# A helical minibinder against a Chloroflexota NUDIX hydrolase

The starting design was an 87-residue minibinder with three helices, directed at a NUDIX hydrolase from Chloroflexota, of which the sequence below may be one domain. Every structure and binding outcome described here came from prediction, and none was measured.

Target sequence: MSKRARREVWAAGGVVYRRVDGRIEVVLVARTDEGLWALPKGKPHAGESVEETALREVAEETGLDVAIDTMNGEARRIGSISYRYGGSPDGIPRVRKEVHHFLMHALGGDIAHHDAEHDLVGWYDIHEAAKRMTYSNERSIVERAGALIADGVAAP

Starting design: MNILGIDLDKLKPVDRRNVERNARLLERLRRKAARARDPEQKRRLEAFAESIRTAIQDAADSLINQGINIFDLFDDLKELAEEYLRE

Co-folded model of the target and the binder:
Amino acid sequence: MSKRARREVWAAGGVVYRRVDGRIEVVLVARTDEGLWALPKGKPHAGESVEETALREVAEETGLDVAIDTMNGEARRIGSISYRYGGSPDGIPRVRKEVHHFLMHALGGDIAHHDAEHDLVGWYDIHEAAKRMTYSNERSIVERAGALIADGVAAP
Amino acid sequence: MNILGIDLDKLKPVDRRNVERNARLLERLRRKAARARDPEQKRRLEAFAESIRTAIQDAADSLINQGINIFDLFDDLKELAEEYLRE
């Protein structure tokens, strides 16, 4: 009789945007020596909700004070990136991983105060950010964020 | 350069590092399996090591061909392997 093990794990982060002279800028994080341009995200601490994880990780990695945009009283989720792996009887347990991305805006802070995980954090025009992204699935998240912003969701 | 049949020259530096890290963990798992005295534990460690090898190769192929971010997959594989190695 075989036992099936499964594990669900997750991380959370977001796209922090601002409006500058009718254009949209977003925050990217980078490890430039590795050629990595990415969205801020990370793993939960014990007891954290998805939103709490997203806010904490983005604030830590970017140096910004951030809030998740809301729509109809609900947190504005851009989407998620999902992975599966494992699942053999005696091998790796089946794991499903989901990375949740929220639409966010800055309340303050300073990107110069970012943590050491990345050597560069910056504001980029959203179209330039999409071109700079290392991975296509994160680029898709940025593009989706742009569509949400264009649909008239008010930012503070 | 070639590890596990993967052409590392086709990977971005961050991805190359992840493949190398997980290949070293795979070697540690195989050594633990070789030393295991309980036949059932040995079989489980060998199956786990083979699952890790396959996952590394599939992830590298996806990175090379599709550019899809699976960086967290390597991190999760490392954590699972380290749990097995602590026993």
């Amino acid at each position: 009789m075989s036992k099936r093990a499964r594990r669900e794990v997750w991380a959370a982060g977001g796209v922090v945007y601002r409006r500058v002279d009718g254009r949209i800028e977003v925050v990217l994080v980078a490890r430039t020596d590795e050629g990595l341009w990415a969205l801020p995200k990370g793993k939960p601490h014990a007891g954290e909700s998805v939103e709490e994880t997203a806010l904490r990780e983005v604030a830590e990695e970017t140096g910004l004070d951030v809030a998740i945009d809301t729509m109809n009283g609900e947190a504005r989720r851009i989407g998620s990136i999902s992975y599966r792996y494992g699942g053999s009887p005696d091998g790796i347990p089946r794991v499903r991983k989901e990375v949740h991305h929220f639409l966010m805006h800055a309340l303050g802070g300073d990107i110069a105060h970012h943590d050491a995980e990345h050597d560069l954090v910056g504001w980029y025009d959203i179209h330039e950010a999409a071109k700079r992204m290392t991975y296509s699935n994160e680029r898709s998240i940025v593009e989706r964020a742009g569509a949400l912003i264009a649909d008239g969701v008010a930012a503070p | 350069m070639n590890i596990l049949g993967i052409d590392l020259d086709k990977l971005k530096p961050v991805d190359r590092r992840n493949v190398e890290r997980n290949a070293r963990l795979l070697e540690r798992l195989r050594r633990k399996a070789a030393r295991a005295r309980d036949p059932e534990q040995k079989r489980r460690l060998e199956a786990f090591a083979e699952s890790i090898r396959t996952a590394i190769q599939d992830a590298a192929d996806s990175l090379i061909n599709q550019g899809i971010n699976i960086f967290d997959l390597f991190d999760d594989l490392k954590e699972l392997a380290e749990e097995y190695l602590r026993e």

Helix 1 of the binder lay against target Glu34 and Tyr135, and helix 2 ran beside the target loop from Ser88 to Ile92. The binder loop leading into helix 3 formed hydrogen bonds with target Ser136, Asn137 and Glu138. Helix 3 laid aliphatic side chains on the target strand carrying Tyr83 and Tyr85, while its acidic residues paired with target Arg7, Lys41, Lys43 and Lys97.

Each mutant was built on the best design so far, called the incumbent, and compared with it. All mutations refer to the binder.

## 1. D15W/G67R/N69Q

Binder Asp15 was hydrogen-bonded to target Tyr135, and Gly67 shared a backbone hydrogen bond with target Ser136. Binder Asn69 engaged target Tyr135, Asn137 and Glu138. Our model suggested that D15W/G67R/N69Q hindered recognition of the target, and the starting design was retained.

The mutant could not be placed reliably, so its contacts were unknown. Enlarging three residues around a network of hydrogen bonds may have spoiled the fit, but no single mutation could be blamed.

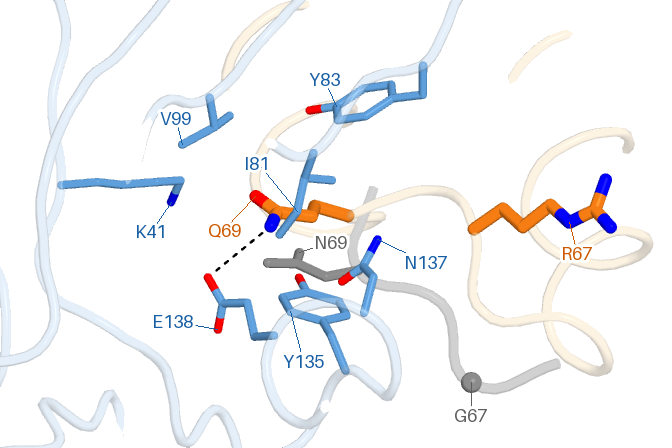
N69Q and G67R are shown with old side chains in gray, new ones in orange, and target residues including Tyr135, Asn137 and Glu138 in blue. Dashes in these pictures mark polar contacts in a single prediction; the text follows the consensus of the predictions, so the two can differ.

## 2. L73S

Leu73, in binder helix 3, rested on target Tyr85. When L73S was modeled, the complex was essentially unaffected, and the mutation was not adopted.

The serine still touched target Tyr85, added a backbone hydrogen bond to it and reached target Lys97. Binder Asp76, however, lost its hold on that tyrosine. The gains and losses may have canceled.

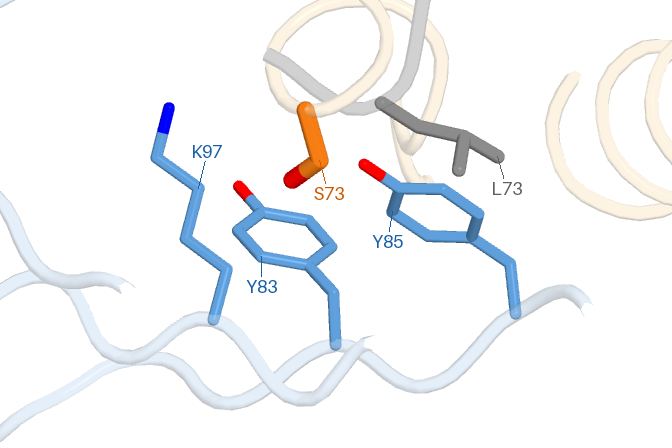
L73S is shown beside target Tyr83, Tyr85 and Lys97.

## 3. V14L

Val14, in binder helix 1, leaned on target Glu34. Predicted binding was examined for V14L, and the result was parity with the incumbent, which stayed in place.

The longer leucine extended to target Leu36 as well as Glu34, while binder Asp15 ceased to pack against target Tyr135. The extra hydrophobic reach apparently only redistributed contact.

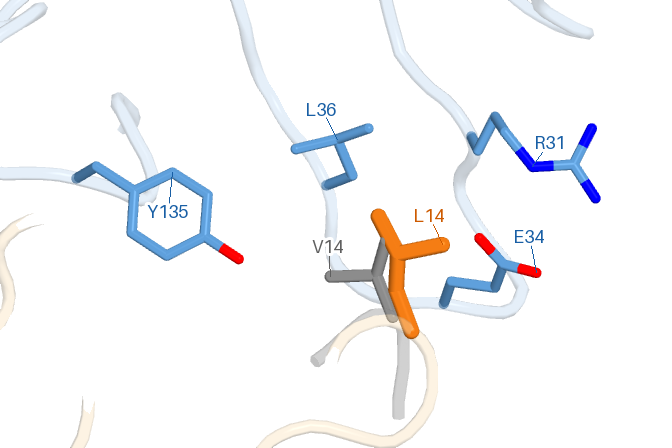
V14L is shown with target Arg31, Glu34, Leu36 and Tyr135.

## 4. R17N/I68M/D75Y

In the binder, Arg17 formed a salt bridge with target Glu34, loop residue Ile68 lay against target Asn137, and Asp75 grazed target Lys43. Our model suggested that R17N/I68M/D75Y did not appreciably affect recognition, and the set was left behind.

Asn17 replaced the salt bridge with a hydrogen bond, Met68 brushed target Tyr135, and Tyr75 found no lasting partner. Binder Phe71 gained contact with target Leu36. The salt bridge seemed dispensable, unless this new packing compensated for it.

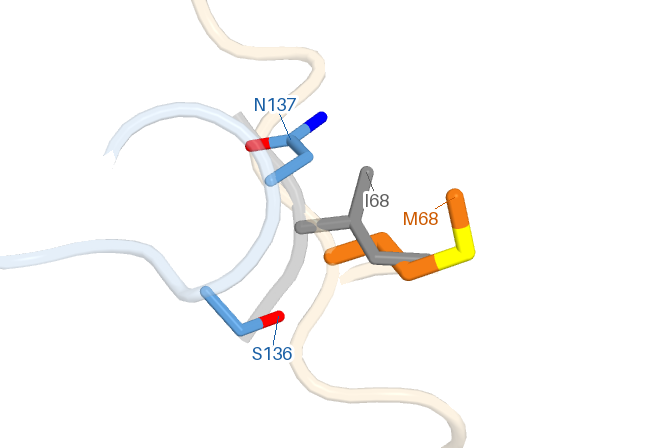
I68M is shown next to target Ser136 and Asn137.

## 5. I68M

Here binder Ile68, the neighbor of target Asn137, was changed alone. When I68M was modeled, the complex was about as stable as before, so isoleucine stayed.

Methionine kept the same partner, while binder Asn69 settled against target Glu138 and binder Phe71 against target Leu36. The position evidently did not require a branched side chain.

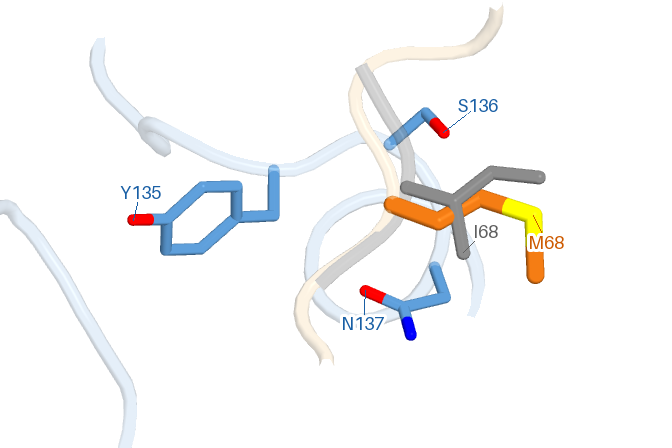
I68M is shown with target Tyr135, Ser136 and Asn137.

## 6. R43N

Arg43, in binder helix 2, had no persistent contact with the target. Predicted binding for R43N was level with that of the incumbent, and the mutation was set aside.

Asparagine was equally unengaged. Removing a charge outside the working interface probably left little for the target to respond to.

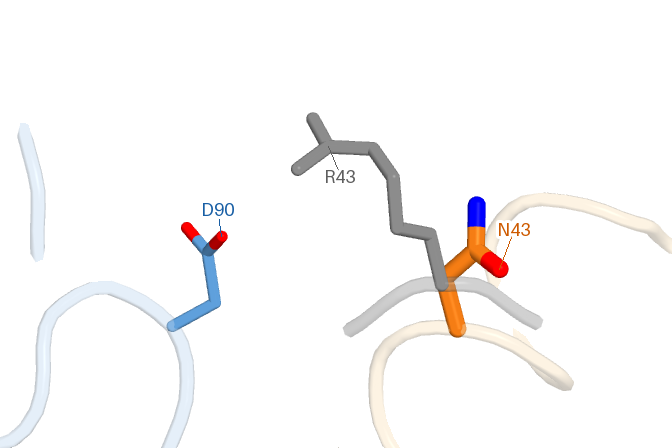
R43N is shown with target Asp90.

## 7. R44P/S51N/F71L

Binder Arg44 and Phe71 only skimmed target Asp90 and Arg31, respectively. Binder Ser51 was hydrogen-bonded to target Ser88 and touched target Gly91 and Ile92. Our model suggested that R44P/S51N/F71L left recognition much the same, and the incumbent stood.

Asn51 kept the bond to target Ser88 and added one to the backbone of target Ile92. Leu71 met target Leu36 and Tyr135, while Pro44 remained peripheral. Proline tends to disturb helices, which may have offset the added contacts.

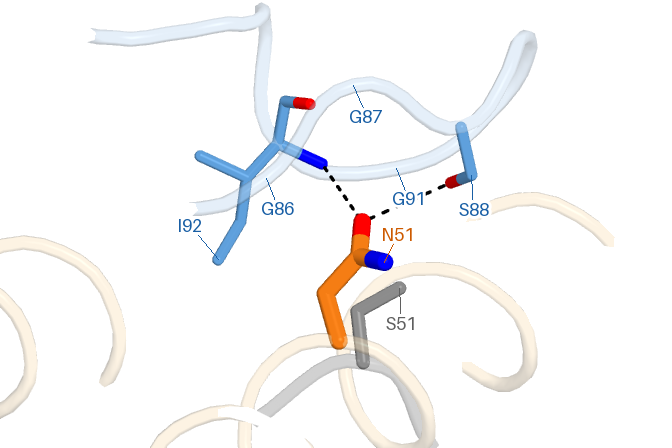
S51N is shown against the target loop containing Gly87, Ser88 and Ile92.

## 8. S62L

Ser62, toward the end of binder helix 2, had no regular partner on the target. When S62L was modeled, the complex was stabilized, and this mutant became the incumbent.

Leucine reached target Tyr83, and the binder shifted. Binder Asp58 came to lie on target Tyr85, and binder Arg17 and Arg21 formed new polar links to target Glu34. Binder Ile52 let go of target Ile92, and binder Asp76 of target Tyr85. The likely benefit was that a nonpolar side chain covered an aromatic ring beyond the reach of serine.

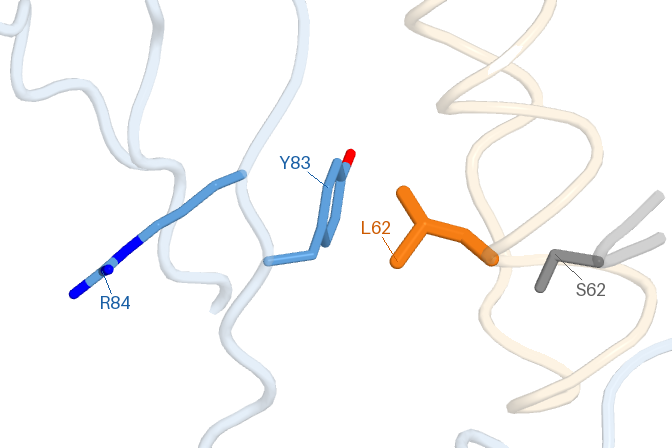
S62L is shown beside target Tyr83 and Arg84.

## 9. L73S

In the S62L incumbent, binder Leu73 still rested on target Tyr85. Predicted binding was examined for L73S in this setting, and the result was a large loss. The mutant was discarded.

Serine made the same local contacts as in mutant 2, but the binder moved. The recently acquired links to target Glu34 disappeared, as did the packing of binder Asp58 on target Tyr85. The cost probably lay in undoing the arrangement that accompanied S62L, which would explain why the same mutation had been harmless before.

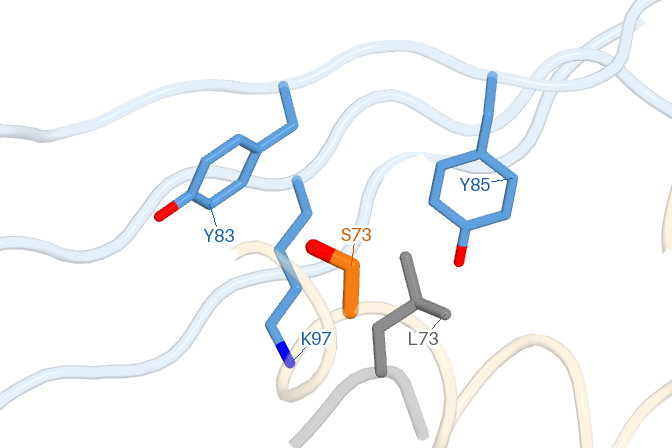
L73S is shown with target Tyr83, Tyr85 and Lys97.

## 10. I68K

Binder Ile68 now touched target Tyr83 as well as Asn137. Our model suggested that I68K had little effect on recognition, and it was not retained.

Lysine kept only the asparagine contact. As the binder shifted, the added links from its Arg17 and Arg21 to target Glu34 gave way to contacts from its Pro13 and Val14, and its Arg43 paired with target Asp90. Helix 1 seemed to have interchangeable ways of holding the glutamate.

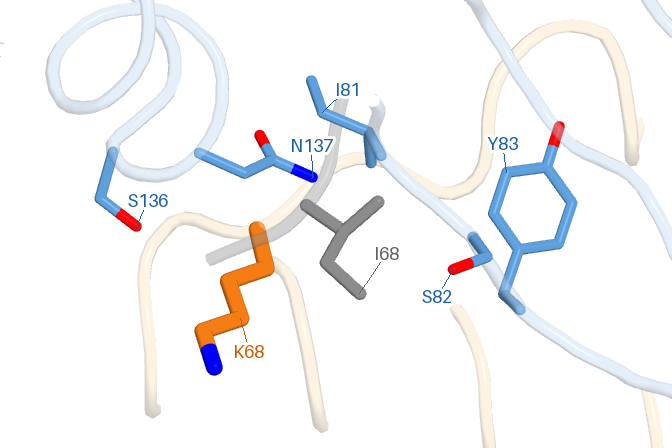
I68K is shown among target Ile81, Tyr83, Ser136 and Asn137.

## 11. F48A/I70V/L73S

Binder Phe48, Ile70 and Leu73 lay on target Ile92, Tyr83 and Tyr85, respectively. When F48A/I70V/L73S was modeled, the complex was stabilized, and all three mutations joined S62L in the incumbent.

Val70 and Ser73 stayed on their tyrosines. Ala48 scarcely reached target Ile92, but binder Ile52 and Leu80 closed in on it, and binder Ile68 traded target Asn137 for Ile81. Trimming several side chains together may have let the surfaces settle more closely. No mutation could take the credit alone, and the effect of L73S again appeared to depend on its surroundings.

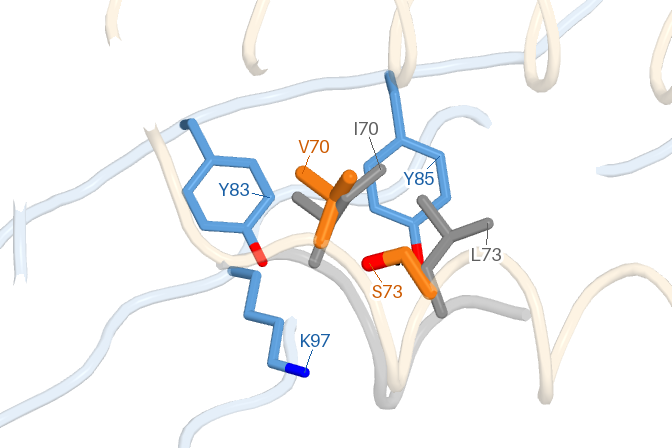
L73S and I70V are shown with target Tyr83, Tyr85 and Lys97.

## 12. S51Y/G67M/I68Y

Binder Ser51 was hydrogen-bonded to target Ser88 and the backbone of target Ile92. In the binder loop, Gly67 bonded backbone to backbone with target Ser136 and Asn137, and Ile68 touched target Ile81 and Tyr83. Our model suggested that S51Y/G67M/I68Y severely hindered recognition, and the set was rejected.

Tyr51 lay against target Gly86, Ile92 and Val95 without the serine's hydrogen bonds, and Met67 retained only glancing contact. Tyr68 kept its predecessor's partners and added target Asn137. The lost hydrogen bonds were the likeliest cause, since glycine permits close approaches and backbone angles that larger residues resist.

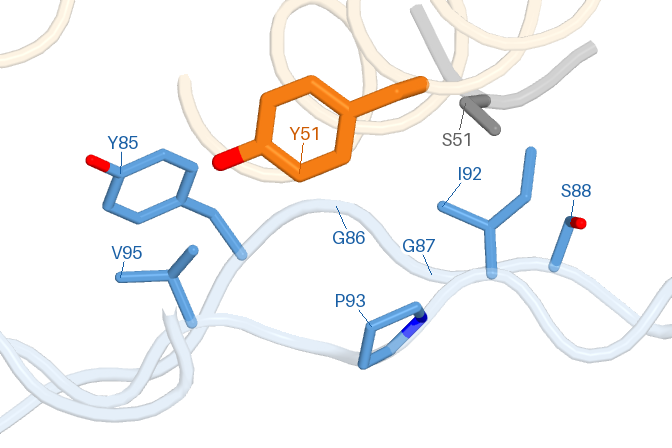
S51Y is shown with target residues including Gly86, Ser88, Ile92 and Val95.

## 13. S51T/D58Y/G67H

Binder Ser51 and Gly67 held the hydrogen bonds just described. Asp58, in binder helix 2, lay on target Tyr85, bonded to the backbone of target Gly86 and paired with target Arg94. Predicted binding for S51T/D58Y/G67H fell far below that of the incumbent, which was kept.

No dependable arrangement of the complex emerged, so contacts could not explain the loss. Removal of either the carboxylate or the loop glycine was a plausible cause, although the threonine could not be excluded.

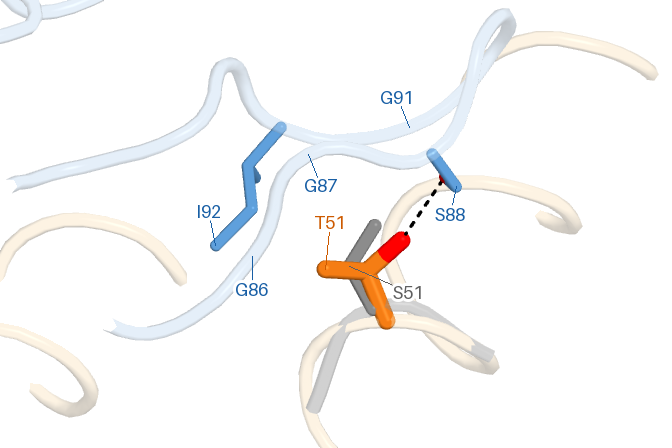
S51T is shown beside target Gly86, Gly87, Ser88, Gly91 and Ile92.

## 14. S51D

Binder Ser51, bonded to target Ser88 and Ile92, was next replaced alone. When S51D was modeled, the complex was destabilized, and serine was retained.

Aspartate preserved those bonds and added contact with target Gly86, but the binder was displaced. Its Asp58 lost target Tyr85 and Gly86, and its Gly67 lost the backbone bond to target Asn137. Accommodating a larger, charged group at the target loop apparently cost more than new contacts elsewhere repaid.

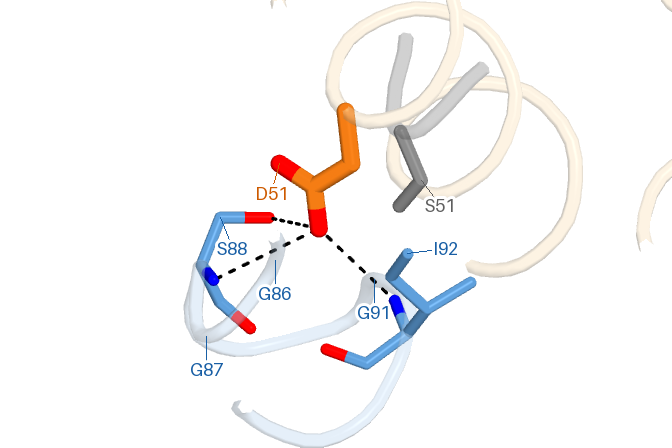
S51D is shown at the target loop containing Gly86, Ser88 and Ile92.

## 15. V70F

Val70, at the start of binder helix 3, touched target Tyr83. Predicted binding was examined for V70F, and the result was a large gain. This mutant became the incumbent.

Phenylalanine spanned target Tyr83 and Tyr85. Binder Ser51 meanwhile exchanged its earlier hydrogen bonds for one to the backbone of target Gly87. A broad aromatic ring probably covered the tyrosine pair better than valine or the original isoleucine, each of which had reached only Tyr83.

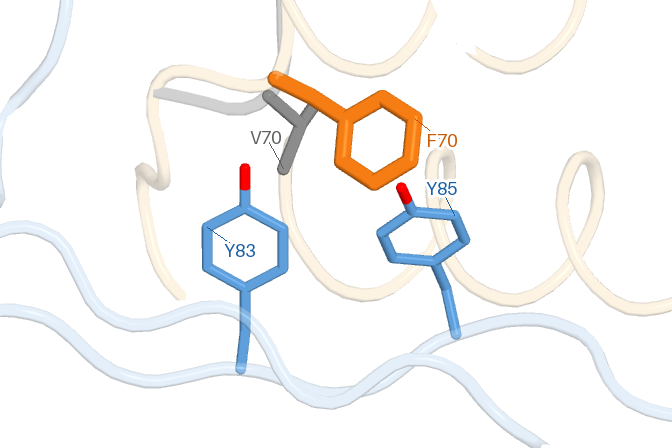
V70F is shown with target Tyr83 and Tyr85.

## 16. L77W

Leu77, farther along binder helix 3, also lay on target Tyr85. Our model suggested that L77W strongly hindered recognition, and leucine was kept.

Tryptophan touched the same tyrosine and gained no other partner. Binder Tyr84 and Glu87 parted from target Arg4, and binder Ser51 switched its hydrogen bond from target Gly87 back to Ser88. The bulky indole may have wedged the end of helix 3 away from the target.

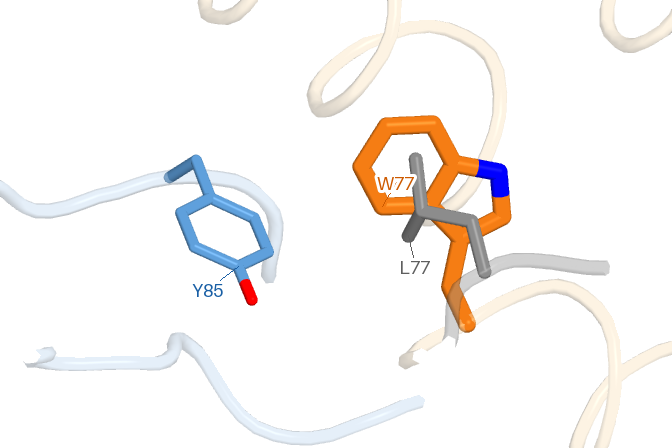
L77W is shown beside target Tyr85.

## 17. D76N

Asp76, in binder helix 3, formed a salt bridge with target Lys43. When D76N was modeled, the complex was greatly destabilized, and the incumbent remained.

Asparagine lost the salt bridge and lay against target Val9. The binder moved, withdrawing its Ser51 and Thr54 from target Gly87 and Gly86. Because aspartate and asparagine are nearly equal in size, the lost charge was the probable cause.

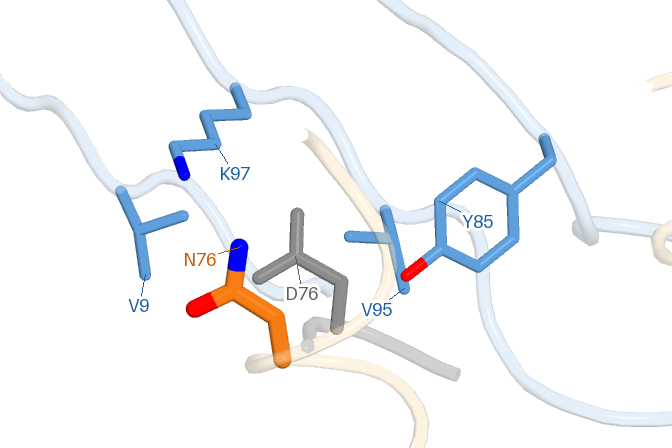
D76N is shown with target Val9, Tyr85, Val95 and Lys97, with the old binder superimposed on the new pose.

## The final design and what the target favored

The best design overall was mutant 15, which differed from the start by F48A/S62L/I70F/L73S. Its predicted binding was far better than that of the starting design, and its interface was modeled with confidence.

Final design: MNILGIDLDKLKPVDRRNVERNARLLERLRRKAARARDPEQKRRLEAAAESIRTAIQDAADLLINQGINFFDSFDDLKELAEEYLRE

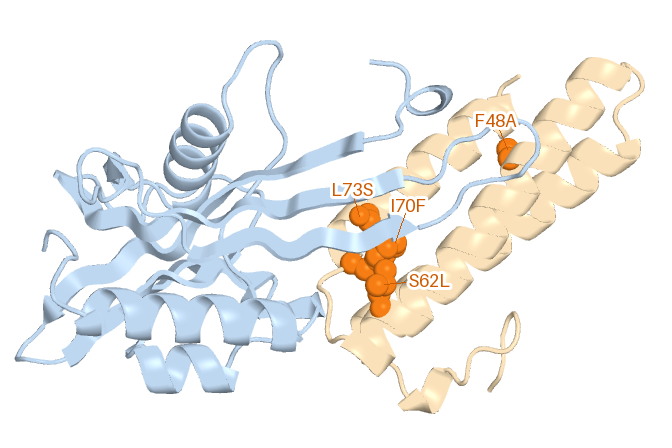
The whole final complex is shown with the target in pale blue, the binder in pale orange and the side chains that differ from the start as orange spheres.

The predictions chiefly favored nonpolar cover for target Tyr83 and Tyr85. Leucine at binder position 62 and phenylalanine at 70 were the only mutations that helped alone. Bulk had to suit its site, however, and leucine was much preferred to tryptophan at 77. Alanine at 48 and serine at 73 were favored only as part of a combined change.

Around this patch, the predictions favored well-placed polar groups. The clearest case was a negative charge at binder position 76, facing target Lys43. Binder Asp58, which engaged target Tyr85, Gly86 and Arg94, also seemed worth preserving, since mutants that replaced it or lifted it off the tyrosine fared worse. Every mutant lacking binder Gly67, the backbone partner of target Ser136 and Asn137, lost ground too, although that glycine was never changed alone. Serine suited binder position 51, and asparagine was tolerated there in combination.

Binder positions 14, 43 and 68 accepted the single substitutions tried, without predicted benefit. The changes the predictions argued against were neutralizing position 76, crowding 77, placing aspartate at 51, shortening 73 alone after S62L and, probably, adding a side chain at 67.